# Editing a helical minibinder against a bacterial UPF0102 protein

The surface this binder covers is mostly one helix and the loop leading into it, at the N-terminal end of the bacterial UPF0102 protein EH223_20450. The loop offers greasy methionine and phenylalanine side chains, while the helix mixes small nonpolar residues with polar and charged ones.

Target sequence: MFMSTFSKRVTGEQGEAAAARFLHTAGYKILARNYCTRDGEIDIIARHEDTLVFVEVKSTRTNTFGDPHTWVDERKQRRLGCAAEKYLLDNAIENVDCRFDVITVDFSRRPPHIEHTQDAFWLEE

Starting binder, 87 residues: SLEETFDAVLEAYSLLYDTAQEIDALIEQIPDEASEAFIKFKKKATKYGEDQLAFAKNPPEEVDLAKAREDRREFLDELREIVAAAN

The predicted pose of the binder on its target:
Amino acid sequence: MFMSTFSKRVTGEQGEAAAARFLHTAGYKILARNYCTRDGEIDIIARHEDTLVFVEVKSTRTNTFGDPHTWVDERKQRRLGCAAEKYLLDNAIENVDCRFDVITVDFSRRPPHIEHTQDAFWLEE
Amino acid sequence: SLEETFDAVLEAYSLLYDTAQEIDALIEQIPDEASEAFIKFKKKATKYGEDQLAFAKNPPEEVDLAKAREDRREFLDELREIVAAAN
Repeated sequence: MFMSTFSKRVTGEQGEAAAARFLHTAGYKILARNYCTRDGEIDIIARHEDTLVFVEVKSTRTNTFGDPHTWVDERKQRRLGCAAEKYLLDNAIENVDCRFDVITVDFSRRPPHIEHTQDAFWLEE
Repeated sequence: SLEETFDAVLEAYSLLYDTAQEIDALIEQIPDEASEAFIKFKKKATKYGEDQLAFAKNPPEEVDLAKAREDRREFLDELREIVAAAN
């Protein structure tokens, strides 16, 4: 399909933007978007009250979401952890509660459906 | 309200995606990829894809859905004219 590369990129960007606006409306403060490091990347970094929240965004047009734990495999979890550690180091952040969340954006529904799974996975520290 | 603005932006995203799917259906109706019609269509579709990505990266705080639907209709009509001229 001619438009498929654009559609995949746009779906990813639209999903991230929708997730960021969803979090803002829910009282989160967005600290960074598309935080990239040598060893991994994080879609959204936000703060909610006293918790630093690292967010992975998943978007779909086919409503094929499963268990959030199956959406972020062990390799991806490790890459997210590496990027989170670098964020903490680069910003001299200590003694803060951290959490890894998943936001799914289902564009197959009308209106599009957003689901926020807090504390979606745990990383060994 | 913020909730209404948020829903309007999400609906705009759905319209953009639907338009991309219609573009893919239309380009299939131009059989000669070397034709002037195909080249013109592809150029317009590529620009649309670039504009769609720009919108996704920096969506406006408010969206006029009626205008968005009108712009979509007009754009698709332009593409349909190119297809018609090629057949």

No affinity measurements stand behind what follows: structures and outcomes alike are computed. Each trial edits the best design so far, called the reference, and is compared with it. Edited positions always belong to the binder.

## Trial 1: Ala20→Pro/Ala56→Thr

Ala20, in the binder's first helix, touches target Met3, and Ala56, in the second, touches target Glu13. Set against the reference, the variant is predicted to be a far weaker binder.

It has no reliable placement on the target. Proline interrupts a helix's hydrogen bonding and threonine is a poor helix former, so either could be responsible.

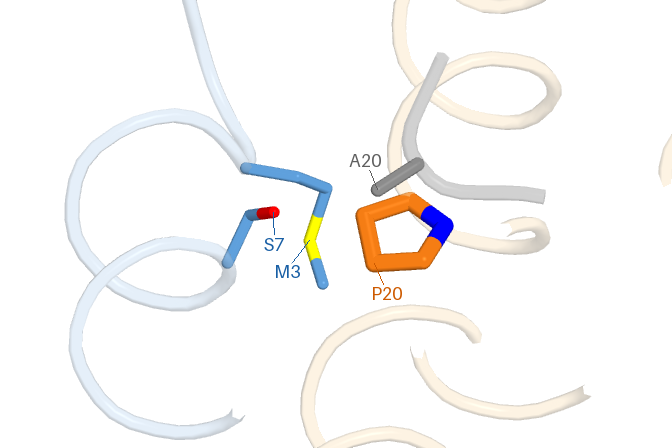
Ala20→Pro near target Met3 and Ser7, with the old side chain in gray, the new one in orange and target residues in blue. These views use one predicted model apiece and draw its polar contacts as dashes; a bond that most other predictions lack is treated as absent in the text.

## Trial 2: Ile27→Met

Ile27, in the first helix, rests against target Phe2. Predicted binding after the edit is on par with that of the reference.

Methionine touches the same ring, so one hydrophobic side chain apparently stands in for another. The reference keeps isoleucine.

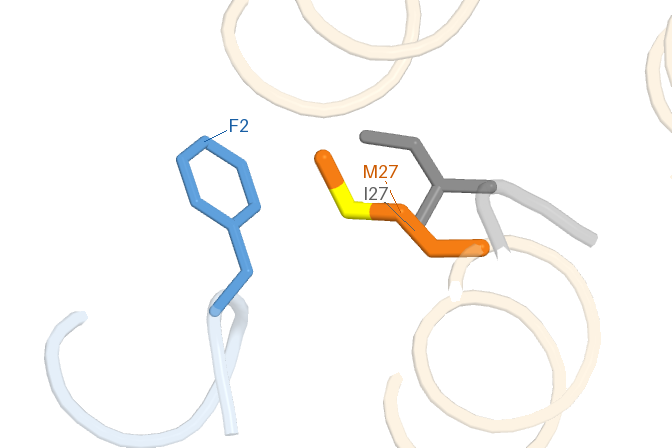
Ile27→Met beside target Phe2.

## Trial 3: Tyr48→Thr

Tyr48, in the second helix, only grazes target Met3. As a result of the edit, predicted affinity decreases.

The binder's position becomes uncertain. So faint a contact hardly explains this, though the large ring may support packing around it in a way threonine cannot.

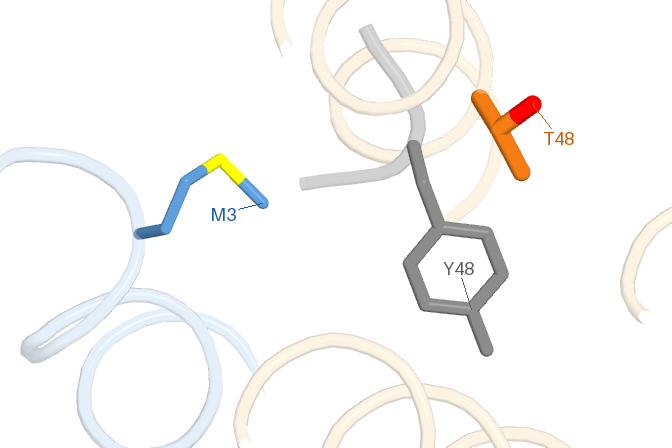
Tyr48→Thr near target Met3.

## Trial 4: Ala20→Ile/Lys42→Ile

Ala20 meets target Met3, while Lys42, in the second helix, lies along target Phe2. With both edits, modelled binding stays put.

Ile20 touches Met3 and also reaches target Ser7, Ile42 keeps the Phe2 contact, and binder Ser14 picks up target Arg110. There seems to be room for larger nonpolar groups, but the pair brings no gain and is dropped.

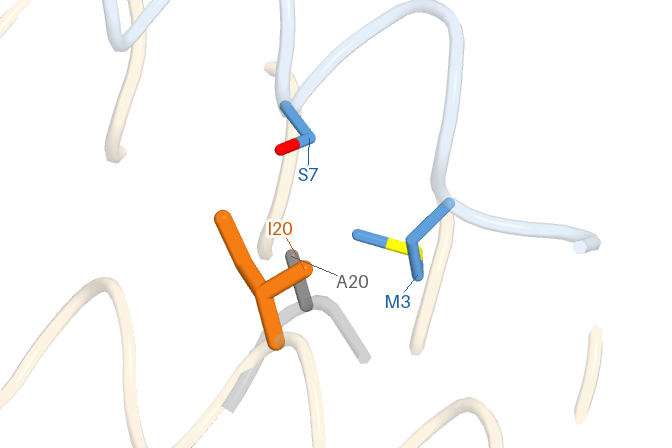
Ala20→Ile with target Met3 and Ser7.

## Trial 5: Ala56→Val

Ala56 sits against target Glu13. This edit weakens predicted affinity for the target.

No dependable pose emerges. Valine, like the threonine of trial 1, branches right next to the backbone, which may crowd the target helix or strain the binder's own.

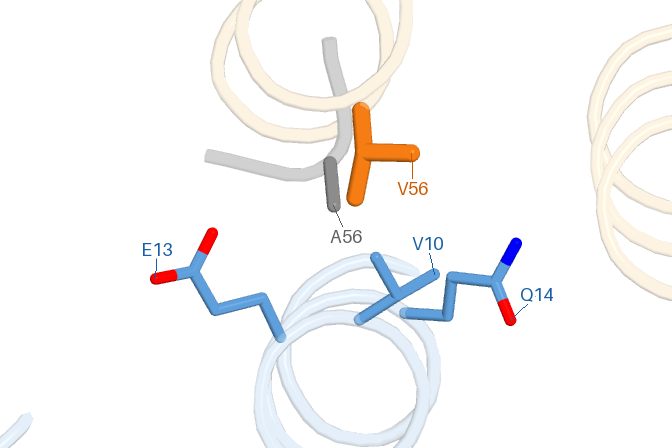
Ala56→Val near target Val10, Glu13 and Gln14.

## Trial 6: Ile23→Phe/Asp24→Ala

Both positions are in the first helix. Ile23 touches target Met3, and Asp24 touches target Met1 and Met3 while hydrogen bonding to the backbone of Phe2 and Met3. On this prediction, the edits would make binding weaker.

The variant cannot be placed with confidence. Alanine has no way to make aspartate's side-chain hydrogen bonds, a plausible cause, but the bulkier Phe23 could also interfere.

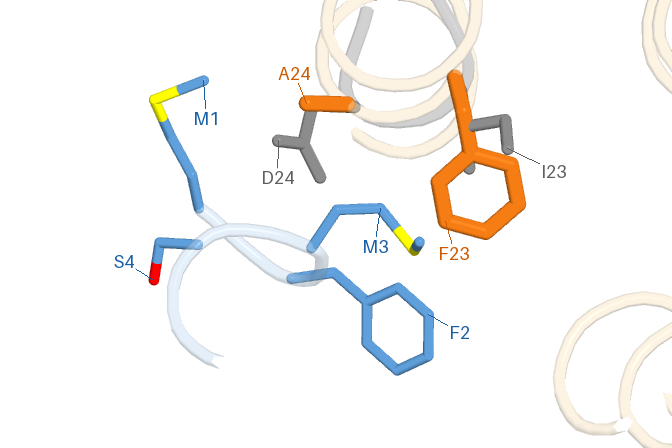
Ile23→Phe/Asp24→Ala laid onto the reference pose, with target Met1, Phe2, Met3 and Ser4.

## Trial 7: Phe6→Pro

Binder Phe6, early in the first helix, contacts target Ala18 and Arg21. Compared with the reference, the proline variant is a weaker predicted binder.

Its docking is unresolved. Proline probably distorts the helix, and it offers little surface to replace the ring.

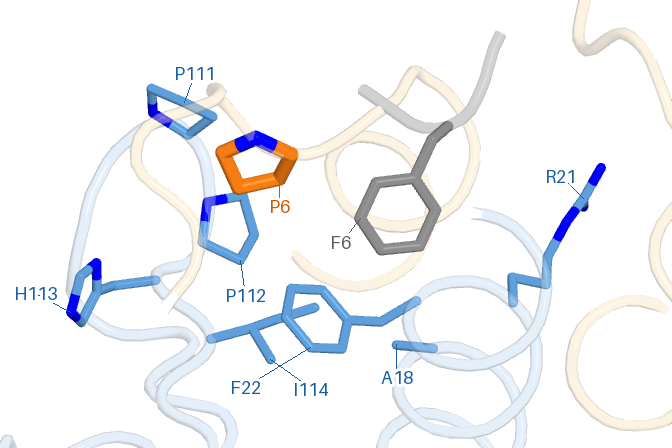
Phe6→Pro laid onto the reference pose, with target residues including Ala18, Arg21 and Ile114.

## Trial 8: Leu10→Phe

Leu10, one helical turn further on, just brushes target Ala18. Computed binding after the edit matches that of the reference.

The new ring reaches target Phe107 and Pro112. These nonpolar neighbours suit it, yet the added contact earns nothing, and leucine stays.

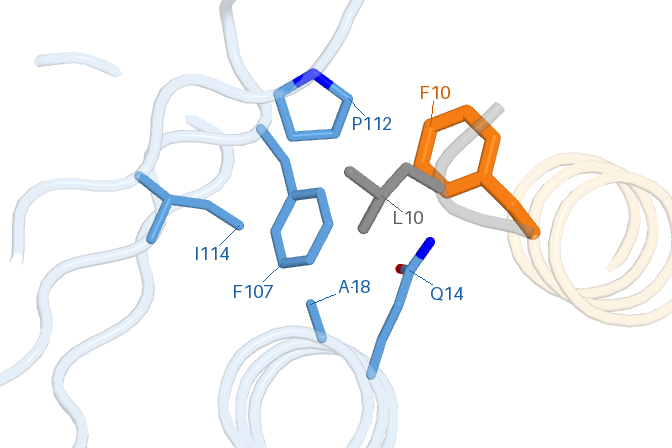
Leu10→Phe among target residues including Ala18, Phe107 and Pro112.

## Trial 9: Tyr13→Ile/Ile27→Phe

In the first helix, Tyr13 leans on target Gln14 and Ile27 on target Phe2. As a result of these edits, expected affinity falls.

The model settles on no convincing arrangement. Isoleucine lacks tyrosine's reach and hydroxyl group, which may matter against a polar stretch of helix, but this trial cannot separate the two edits.

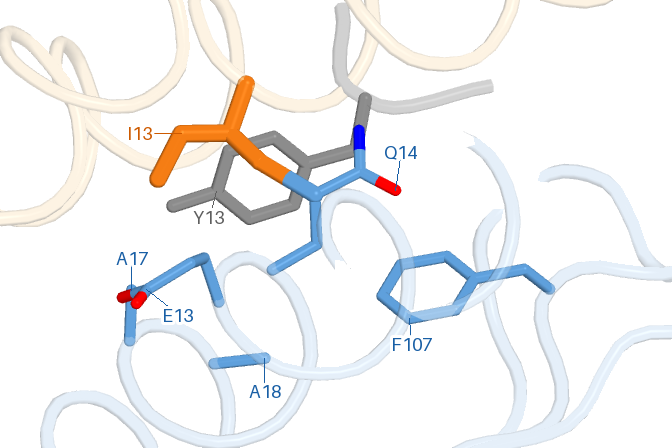
Tyr13→Ile near target residues including Glu13, Gln14 and Ala17.

## Trial 10: Lys42→Arg/Glu50→Lys

In the second helix, Lys42 touches target Phe2 and Glu50 touches target Phe6. Predicted binding stays level with this pair.

Both contacts survive, even with the charge reversed at position 50, suggesting that they depend on the side chains' carbon stems. Binder Ser14 gains target Arg110, and the backbone of binder Pro59 hydrogen bonds to target Arg21. Neither edit is kept.

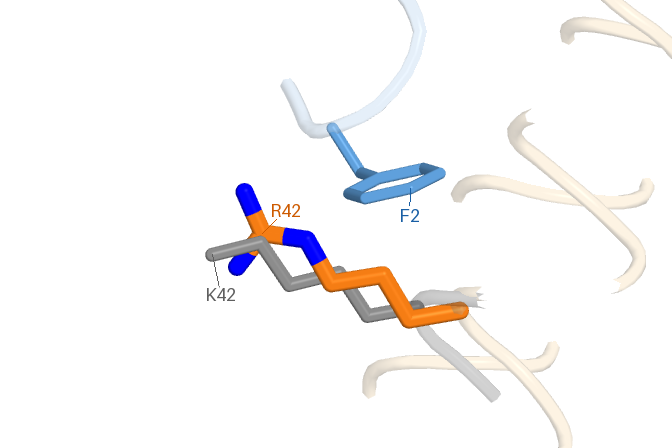
Lys42→Arg beside target Phe2.

## Trial 11: Val9→Trp

Val9, in the first helix, has no consistent contact with the target. The edit leaves predicted affinity as is.

Tryptophan reaches target Arg21, while binder Tyr13 gains target Ala17 and binder Leu16 gains target Gln14. Meanwhile, binder Phe6 loses target Ala18 and binder Ala20 loses target Met3. Gains and losses may simply cancel, and valine remains.

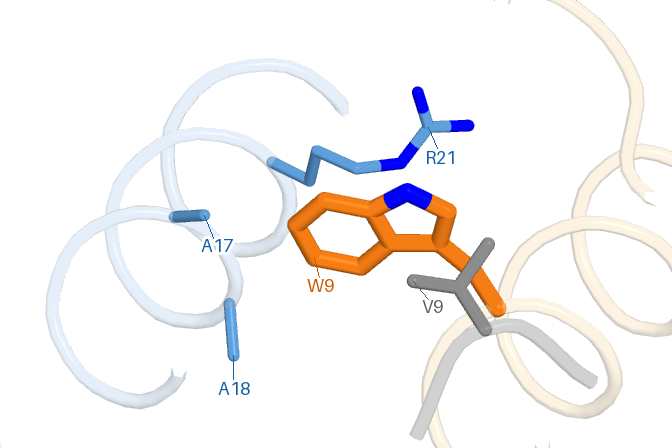
Val9→Trp with target Ala17, Ala18 and Arg21.

## Trial 12: Tyr48→Phe

Tyr48 makes only glancing contact with target Met3. On this prediction, removing its hydroxyl would make binding stronger.

Phe48 now packs properly against Met3. Elsewhere, binder Leu2 meets target His24 and binder Ser14 meets target Arg110. A purely nonpolar ring probably suits the methionine better, while keeping the bulk that threonine lacked. This variant becomes the reference.

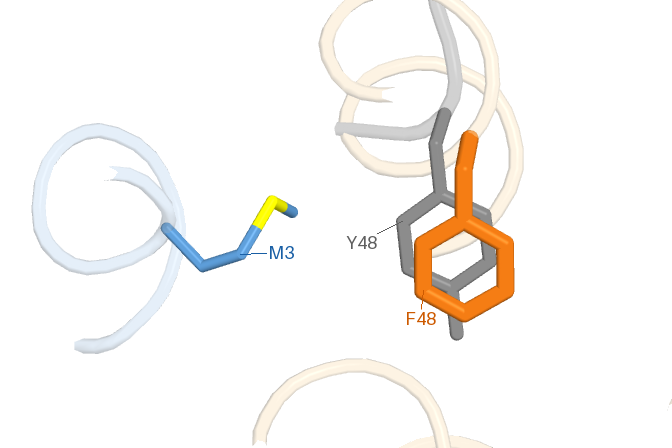
Tyr48→Phe beside target Met3.

## Trial 13: Phe38→Ile

Phe38, in the second helix, makes no lasting target contact. Set against the new reference, the variant is expected to bind more weakly.

Isoleucine also stays clear of the target, and distant binder Leu2 loses target His24. The contacts offer no direct explanation, although the ring may help hold the binder's helices in place.

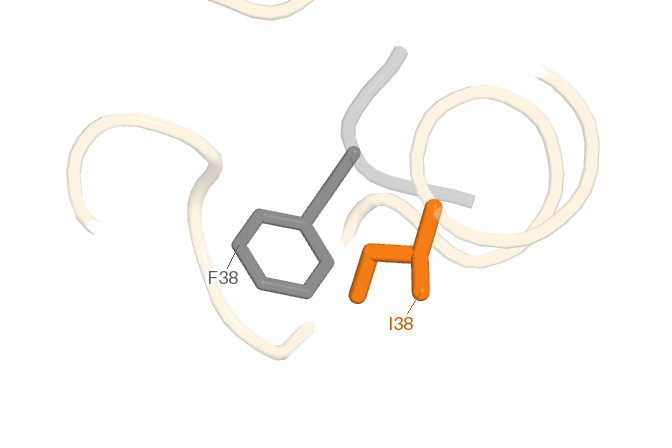
Phe38→Ile, with no target residue close enough to be drawn.

## Trial 14: Phe6→Ile/Pro59→Asp

In the current reference, binder Phe6 touches target Ala18, Arg21 and Ile114. Pro59, in a binder loop, touches target Ala17 and Arg21, and its backbone hydrogen bonds to that arginine. Predicted binding after the edits is far better than that of the reference.

The binder shifts on the target. Ile6 retains only Arg21, and Asp59 makes no regular contact. Binder Asp7 now forms a salt bridge with Arg21, and binder Leu10 moves from target Pro112 to Gln14 and Ala17. Target Arg110 loses both its contact with binder Ser14 and a salt bridge with binder Asp18.

The gain probably comes from this new seating along the target helix. Both edits are carried forward.

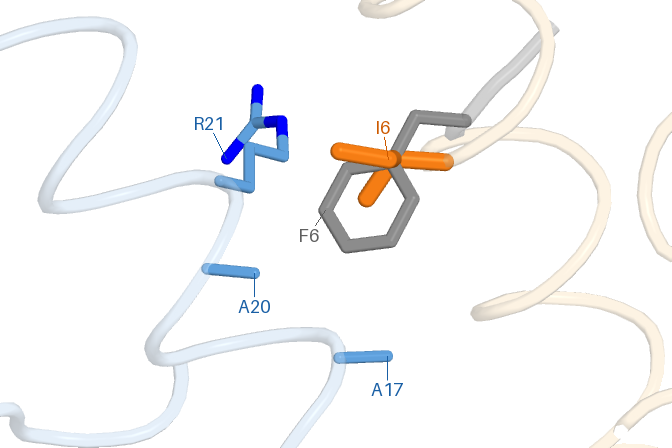
Phe6→Ile with target Ala17, Ala20 and Arg21, the old binder laid onto the new pose.

## Trial 15: Leu10→Arg

Leu10 now nestles against target Gln14, Ala17 and Ala18. As a result of the edit, predicted affinity drops sharply.

No trustworthy pose remains. Arginine would put a positive charge on a largely nonpolar patch near target Arg21, a likely mismatch given that phenylalanine was tolerated here in the earlier pose.

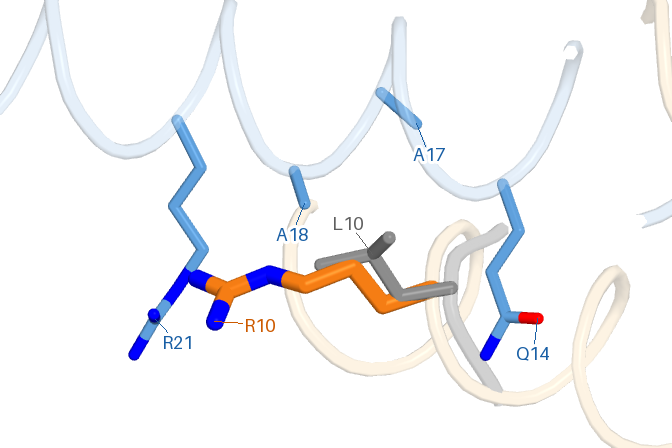
Leu10→Arg laid onto the reference pose, with target Gln14, Ala17, Ala18 and Arg21.

## Trial 16: Ile6→Phe

Ile6 touches only target Arg21. With the original phenylalanine back, modelled binding goes up.

The ring spans target Ala20, Arg21 and His24, probably covering this part of the helix better than isoleucine can. The variant becomes the reference. It differs from the trial 12 design only by Pro59→Asp, so that edit accounts for the large predicted gain, perhaps by releasing the loop from Arg21 and letting the binder reseat.

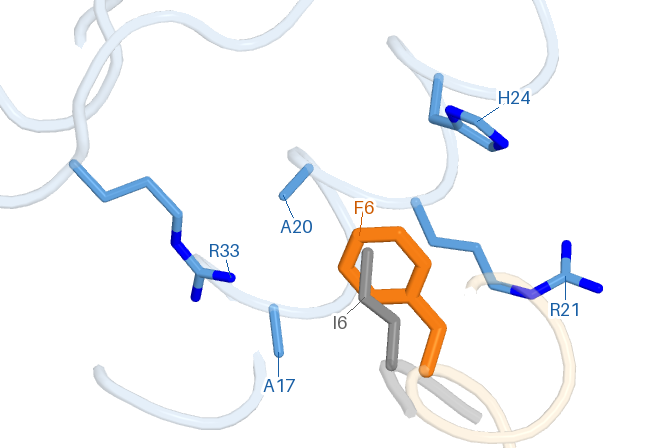
Ile6→Phe with target residues including Ala20, Arg21 and His24.

## Trial 17: Ile27→Phe

Ile27 still lies against target Phe2. The edit leaves computed affinity about where it was.

Phe27 keeps that contact, and binder Phe41 joins in. The site seems to accept varied hydrophobic shapes, which casts suspicion on Tyr13→Ile in trial 9, although that trial used an earlier reference. Isoleucine is retained.

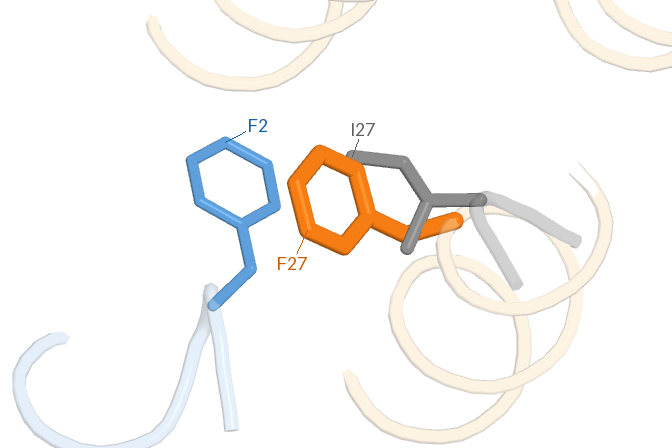
Ile27→Phe beside target Phe2.

## The final design

The best design is the one from trial 16, carrying Tyr48→Phe/Pro59→Asp. It is predicted to bind far better than the starting binder, with a confidently modelled interface.

Final sequence: SLEETFDAVLEAYSLLYDTAQEIDALIEQIPDEASEAFIKFKKKATKFGEDQLAFAKNDPEEVDLAKAREDRREFLDELREIVAAAN

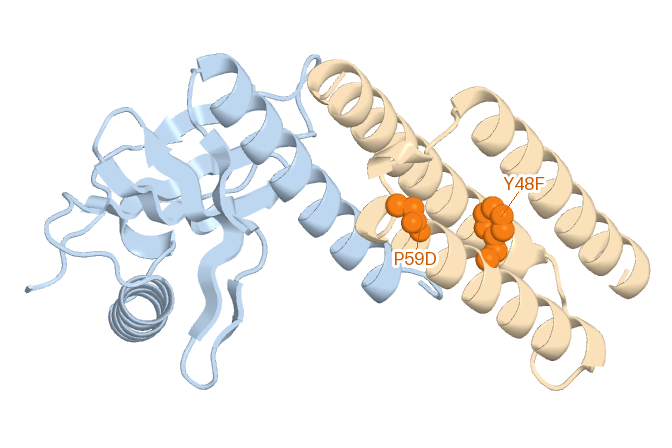
The final complex, with the target in pale blue, the binder in pale orange and side chains that differ from the start as orange spheres.

## What this target wants

At the target's N-terminal loop, the predictions favor nonpolar cover for Phe2 and Met3, supplied by binder Ala20, Ile23, Ile27, Ala45 and the stem of Lys42. Binder Asp24 adds hydrogen bonds to the loop's backbone. Positions 27 and 42 tolerate several side chains.

Along the target helix, they favor an aromatic ring at binder position 6, a hydrophobic residue at 10, and Asp7 to pair with target Arg21. Binder Tyr13 lies along the helix and hydrogen bonds to target Glu13, while binder Leu16 and Leu53 cover target Phe6 and Val10. Polar links complete the interface: binder Glu3 to target His24, binder Gln21 to target Ser7, and binder Glu50 to target Arg9.

The predictions also favor binder Phe38, Phe48 and Asp59, though none is among the final design's main contacts. They argue against proline in the first helix, arginine at 10, branching next to the backbone at 56, and replacing the rings at 38 or 48 with smaller side chains. Extra contacts alone often leave predicted binding unchanged, and the largest gain accompanies a change in how the whole binder sits.